# Mutating a minibinder against a Moraxella DUF4258 protein

The target is a DUF4258 domain-containing protein from Moraxella.

Target sequence: MHKTTHLHKRMNDRGIDNSMILFTLDFGDIEGDKYVINHKAAQRQVKTLKKEVRKFEQLHKKFKNFNVVNLVNKKLEGLQKDYSVAKRICDKKGVVVVCIGDAIITTYNKSSYLSY

Starting minibinder: SEEKEMMKEYAKEFLEEHGFSEEEYDAFWEIVLLMITNTPEAEEELEEIMENPEAFDLLIDFLEFVDEEENQ

Predicted structure:
Amino acid sequence: MHKTTHLHKRMNDRGIDNSMILFTLDFGDIEGDKYVINHKAAQRQVKTLKKEVRKFEQLHKKFKNFNVVNLVNKKLEGLQKDYSVAKRICDKKGVVVVCIGDAIITTYNKSSYLSY
Amino acid sequence: SEEKEMMKEYAKEFLEEHGFSEEEYDAFWEIVLLMITNTPEAEEELEEIMENPEAFDLLIDFLEFVDEEENQ
Repeated sequence: MHKTTHLHKRMNDRGIDNSMILFTLDFGDIEGDKYVINHKAAQRQVKTLKKEVRKFEQLHKKFKNFNVVNLVNKKLEGLQKDYSVAKRICDKKGVVVVCIGDAIITTYNKSSYLSY
Repeated sequence: SEEKEMMKEYAKEFLEEHGFSEEEYDAFWEIVLLMITNTPEAEEELEEIMENPEAFDLLIDFLEFVDEEENQ
């Protein structure tokens, strides 16, 4: 994904980092030229990822004496990162990423309170 | 070992419950054998196979099955 100089300034102004954009591109709903995670969707992602993290923590503990534990740990680390990102998106009440082709044009918080 | 034999029994039960074909059975059994063979060579081969996300997901499903069976 290509990012413009204007995008970098908007990201800084709104406290949106690259990992939040990538998460939104991976897990967001497509609405025309936009990838959207609204607040309710962010809450669902937090709950799902918390459950997945707990599951892999249990597997890590159960199978620590098998070589498979290394694969479980790699997945757990990725899930923990995703969980942290989802919580940040939830704190922002959602994130929208606007794209034209491969170019990311802008991004903003989807706060229903601020829209009010 | 006792632990190895238990994993073999769990693998048989798991495969029966999931209705695998003979080819899927043989492929999955090789994954289980690599998992219970504690050598650097087995670990490396397992990691290469697990680059396939379908194989990884299946192994995770198996580990969950074993955990659930032992926690009943």

Nothing here comes from a binding experiment: every structure and every effect is a prediction.

## 1. A42->E + E43->P + F56->V

Here's my read on A42->E + E43->P + F56->V: probably a large loss in predicted affinity. In the starting binder, E43 rests against target N67 and hydrogen-bonds to target N70, while binder F56 leans on target K75. The mutant cannot be placed reliably on the target. Proline may disturb the binder's third helix and valine may fall short of K75, but neither is tested alone. The starting design remains the incumbent.

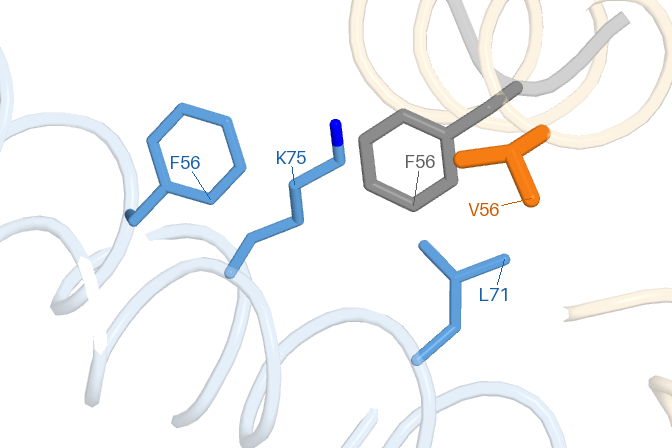
Binder F56->V beside target F56, L71 and K75, with the old side chain gray, the new one orange and target residues blue. Throughout, dashed lines are the polar contacts of just the one model drawn; a bond that most other predictions lack is treated as absent in the text.

## 2. E47->D + L63->I

So here's the deal with the E47->D + L63->I mutant: it is predicted to bind worse. Binder L63, in the fourth helix, nestles against target L59, F63 and V68. Isoleucine, just as greasy but branched closer to the backbone, no longer reaches target L59. Shape may be the issue, although the mutation at binder 47 also gives up a faint touch on target L71.

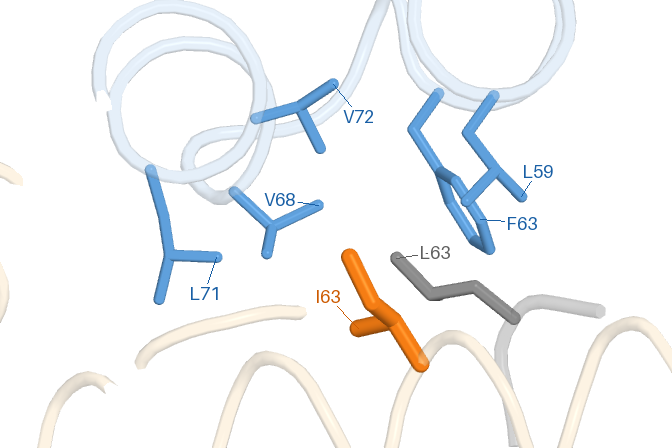
Binder L63->I among target L59, F63, V68, L71 and V72.

## 3. E3->D + D67->I

Engineered into the incumbent, E3->D + D67->I tightens predicted binding. Binder residue 3 contacts target F66 either way. The visible difference is in the fourth helix, where D67 only grazes target L59 and K62, while isoleucine settles against both and against target F63. Replacing a charge with a hydrophobic side chain beside this oily patch is the likelier explanation. Both mutations carry forward.

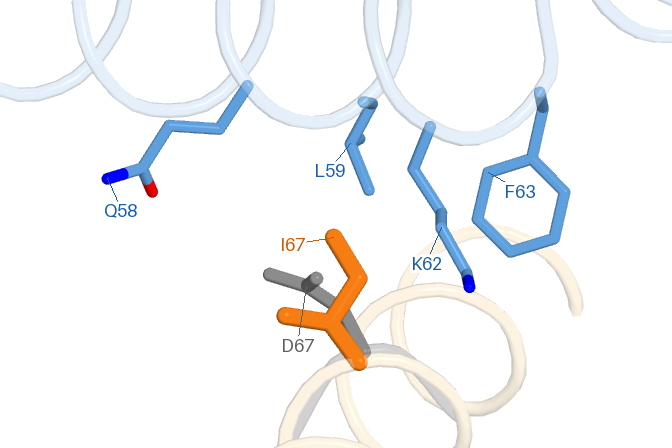
Binder D67->I with target Q58, L59, K62 and F63.

## 4. L34->Y + I67->T

Following L34->Y + I67->T, the target is expected to be bound far more weakly than by the incumbent. Smaller, more polar threonine only skims target L59, K62 and F63, which fits the idea that binder position 67 needs hydrophobic bulk. Binder residue 34 also loses its backbone hydrogen bond to target N67, so the blame may be shared.

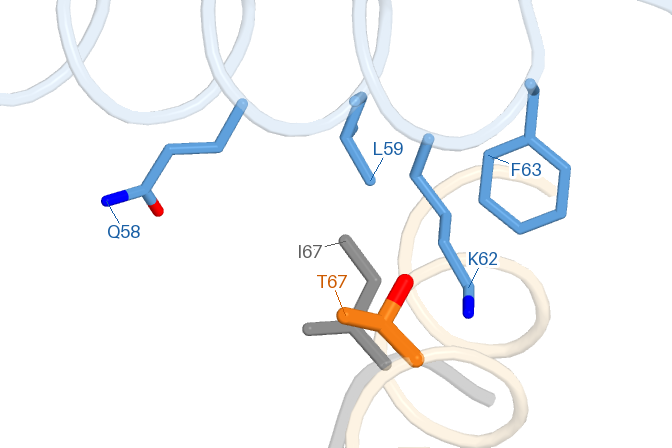
Binder I67->T with target Q58, L59, K62 and F63.

## 5. F28->V + E43->K

My read on F28->V + E43->K: probably no real difference in predicted affinity. Binder position 28 has no lasting contact with the target in either form. Lysine at 43 gives up glutamate's hydrogen bond to target N70 and merely brushes target N67. Perhaps those interactions are worth little, or new packing elsewhere compensates. The incumbent stays.

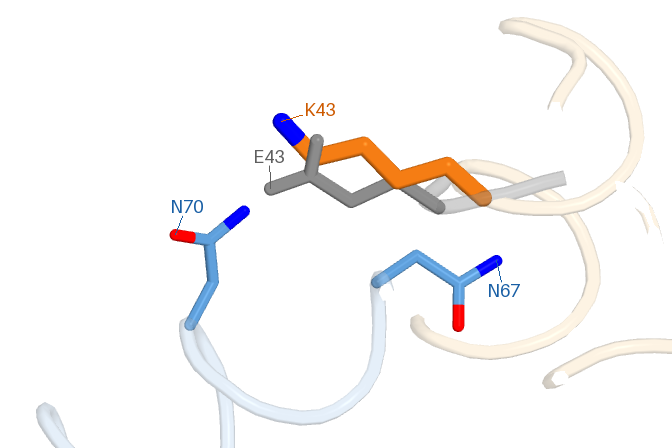
Binder E43->K near target N67 and N70.

## 6. L34->N + L46->Y + L63->G

Here's the deal with L34->N + L46->Y + L63->G: modelled binding is far worse. In the incumbent, L34 bonds through its backbone to target N67, L46 covers target V68 and L71, and L63 meets target F63 and V68. No trustworthy complex emerges for the mutant. Glycine is a natural suspect, since it removes a packing side chain and tends to destabilize helices, but the other mutations could matter too.

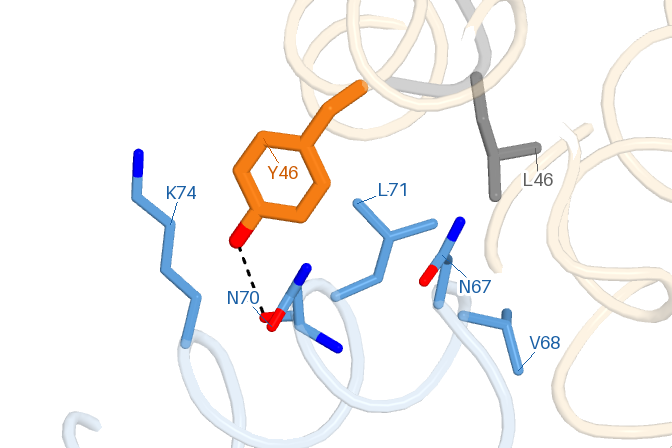
Binder L46->Y with target N67, V68, N70, L71 and K74.

## 7. N38->Y + I60->Y

Built into the incumbent, N38->Y + I60->Y sharply loosens predicted binding. Binder N38 sits in a loop and hydrogen-bonds to the backbone of target N65 and N67, while binder I60 lies against target F56 and L59. Bulky tyrosine is unlikely to reproduce asparagine's short-range bonds, though the mutant's binding mode is too uncertain to confirm that.

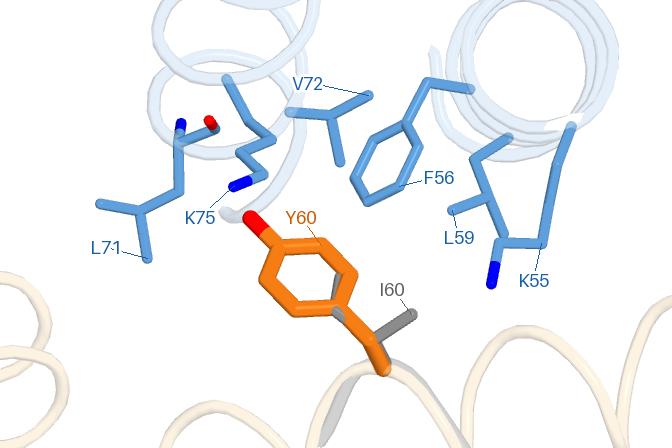
Binder I60->Y with target K55, F56, L59, L71, V72 and K75.

## 8. D3->I + I36->W

After D3->I + I36->W, the computed grip on the target is far weaker than the incumbent's. Both original side chains touch target F66. Tryptophan keeps that contact, but binder residues 3 and 7 lose it, and binder N38 and M35 lose hydrogen bonds to the backbone of target N65 and V68, respectively. The large ring may be nudging this stretch of the target out of position.

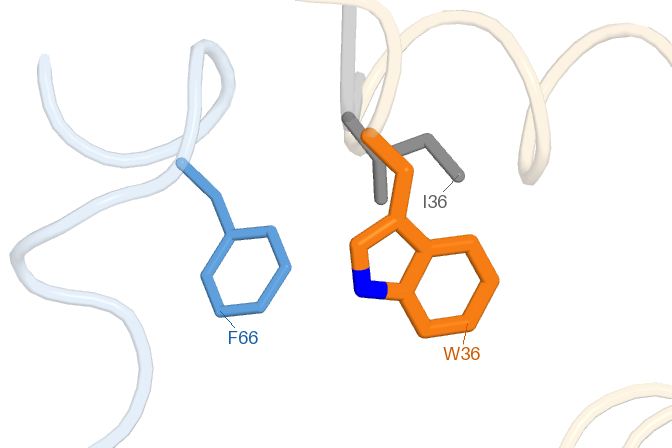
Binder I36->W beside target F66.

## 9. N38->S + E43->L + I60->Y

Here's my read on N38->S + E43->L + I60->Y: probably a steep drop in predicted affinity. Binder L43 contacts target N67 and N70, and binder Y60 adds packing on target V72 and a hydrogen bond to the backbone of target L71. Serine at 38, however, lets go of the target backbone altogether. Those loop bonds may outweigh the additions, but both mutants that replace N38 also carry Y60, so the effects cannot be separated.

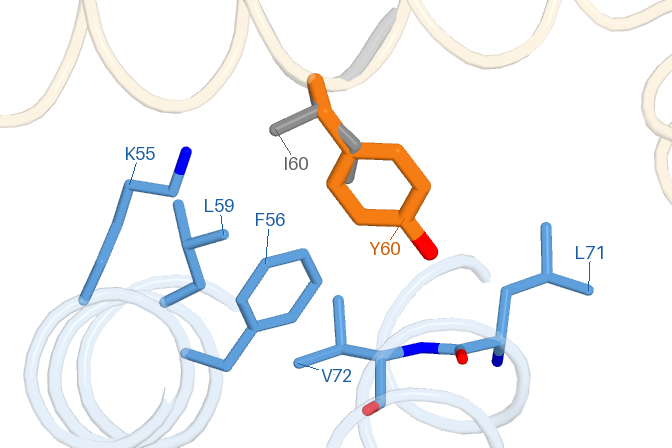
Binder I60->Y with target K55, F56, L59, L71 and V72.

## 10. D3->V + T37->A

The deal with D3->V + T37->A is that it is predicted to bind far worse. The incumbent's D3 touches target F66, and its T37 makes a backbone hydrogen bond to target N67. Alanine could in principle keep that bond, and with no dependable placement for the mutant, the contacts don't explain the loss.

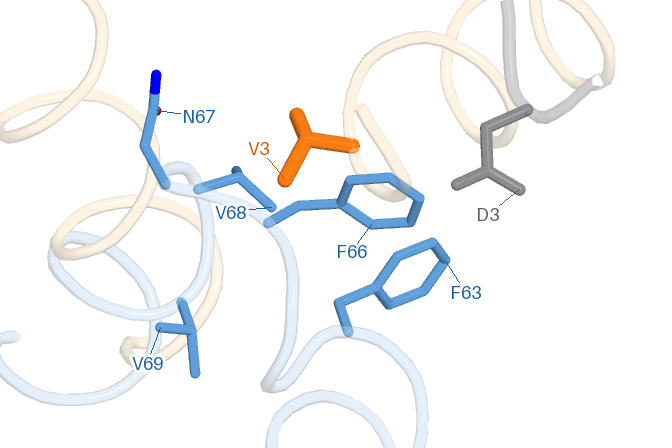
Binder D3->V, with the mutant laid onto the incumbent's pose, near target F63, F66, N67, V68 and V69.

## 11. E43->Q + L46->Y + F56->E

Introduced into the incumbent, E43->Q + L46->Y + F56->E greatly weakens modelled binding. Binder Q43 lacks the hydrogen bond to target N70, and binder Y46 and M50 both lose touch with target L71. Glutamate at binder 56 leaves target F56 and K75 for target L71 and a salt bridge with target K74. The new charge pair apparently cannot repay the disrupted hydrophobic packing.

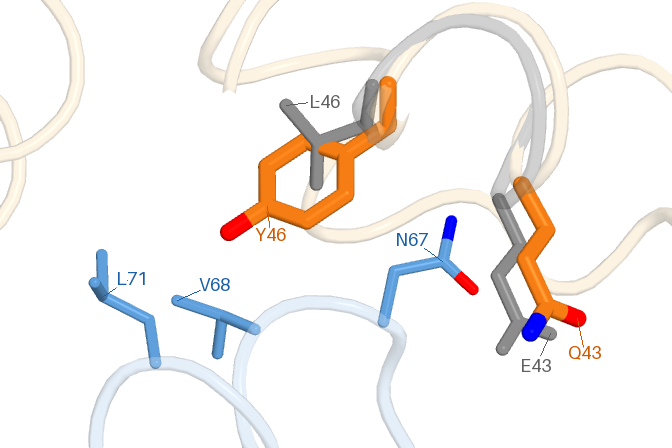
Binder L46->Y + E43->Q, with the old binder laid onto the new pose, beside target N67, V68 and L71.

## 12. E30->Q + E43->F + E64->I

Following E30->Q + E43->F + E64->I, the target is expected to be bound better than by the incumbent. Binder F43 trades the hydrogen bond to target N70 for packing across target N67, V68 and L71. Binder I64 gives up a salt bridge to target K55 but still lies against it and adds target L59. Binder position 30 stays off the interface. Covering more hydrophobic surface seems to beat these polar bonds, and all three mutations carry forward.

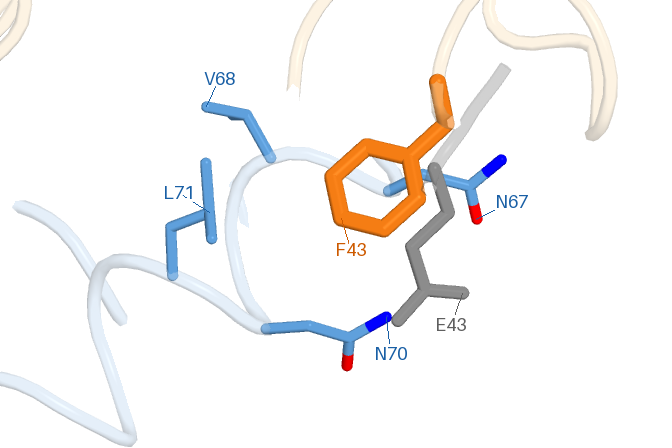
Binder E43->F with target N67, V68, N70 and L71.

## 13. F43->K + I64->E

My read on F43->K + I64->E: probably a loss in computed affinity. Lysine contacts target N67 and N70 but abandons target V68 and L71, while glutamate restores the salt bridge to target K55 at the expense of target L59. Binder N38 also loses its bonds to the target backbone. Uncovering hydrophobic surface is a plausible cause.

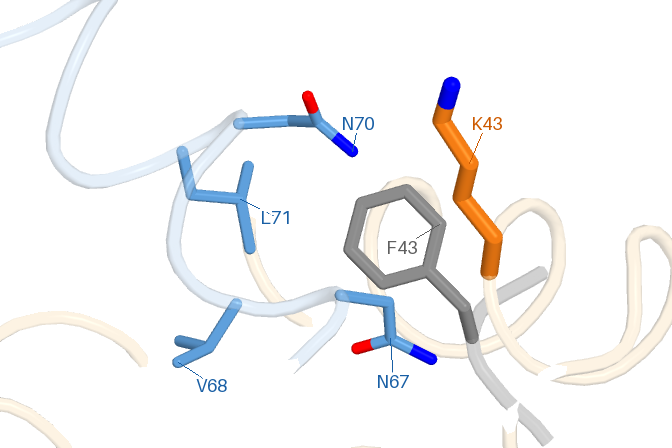
Binder F43->K with target N67, V68, N70 and L71.

## 14. T37->S + I64->E

So here's the deal with T37->S + I64->E: predicted binding is about the same. Binder residue 37 has no persistent target contact before or after, and binder E64 again swaps target L59 for the salt bridge to target K55. That swap is tolerated here, which suggests that losing F43 is the bigger problem in the previous mutant. Neither mutation is kept.

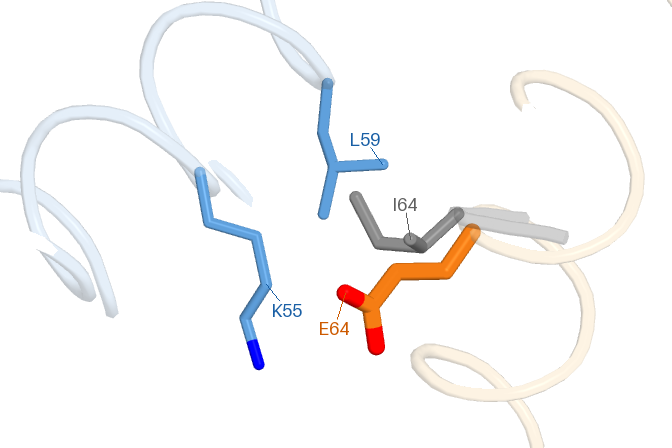
Binder I64->E beside target K55 and L59.

## 15. M35->V + P40->N

Engineered into the incumbent, M35->V + P40->N preserves predicted binding. Valine, in the binder's second helix, still reaches target V68, so a shorter hydrophobic side chain seems sufficient. Binder residue 40 only grazes target N67 in either form. The incumbent is unchanged.

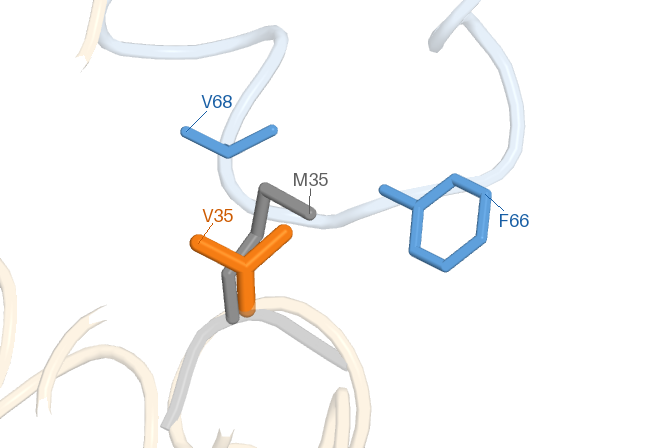
Binder M35->V near target F66 and V68.

## 16. E45->T + L59->M

After E45->T + L59->M, the target is predicted to be held far less well than by the incumbent. Binder E45 makes no regular target contact, binder L59 only brushes target V68, and the mutant yields no convincing complex. The contacts leave this unexplained, though an effect on the binder's own fold is possible.

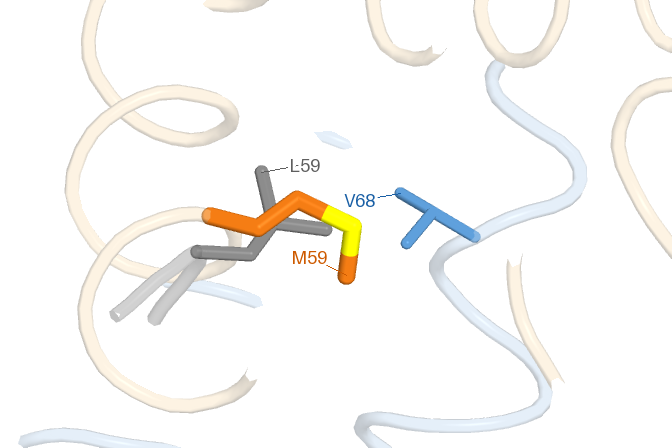
Binder L59->M, with the mutant laid onto the incumbent's pose, near target V68.

## What this target wants

The best design is mutant 12, which carries E3->D + E30->Q + E43->F + E64->I + D67->I. It is predicted to bind far better than the start, with moderate confidence in the modelled interface.

Final sequence: SEDKEMMKEYAKEFLEEHGFSEEEYDAFWQIVLLMITNTPEAFEELEEIMENPEAFDLLIDFLIFVIEEENQ

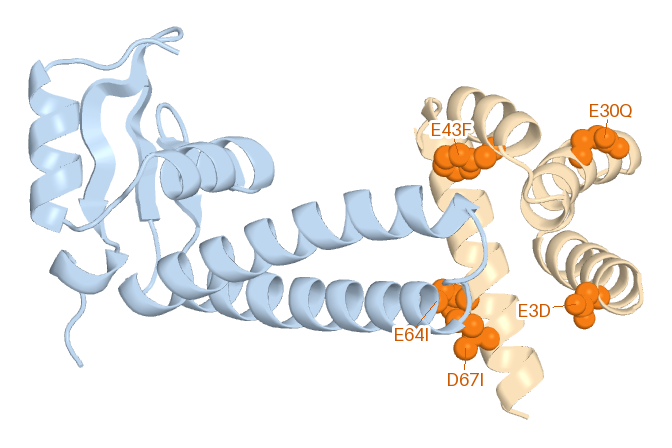
The final complex, with the target pale blue, the binder pale orange and side chains that differ from the start as orange spheres.

The predictions favor hydrophobic coverage of two neighboring target patches. Against target F56, L59 and F63, the binder's fourth helix offers F56, I60, L63 and I67. Isoleucine appears to suit position 67 better than aspartate or threonine, and leucine seems preferred at 63, while 64 can accept isoleucine or a salt-bridging glutamate. Against target V68 and L71, the binder uses M35, F43, L46 and M50, with an aromatic ring apparently favored over a charge at 43 and valine tolerated at 35.

At the target's N65 to N67 stretch, the predictions favor keeping binder N38 for its hydrogen bonds to the backbone, with binder I36 against target F66. They disfavor designs with bulkier rings at binder 34, 36, 46 or 60, small or polar replacements at 56, 63 or 67, or helix-breaking residues at 43 or 63. Because every mutant combines mutations, these preferences are inferences, but together they point to snug hydrophobic side chains on the helices and a hydrogen-bonding asparagine in the loop.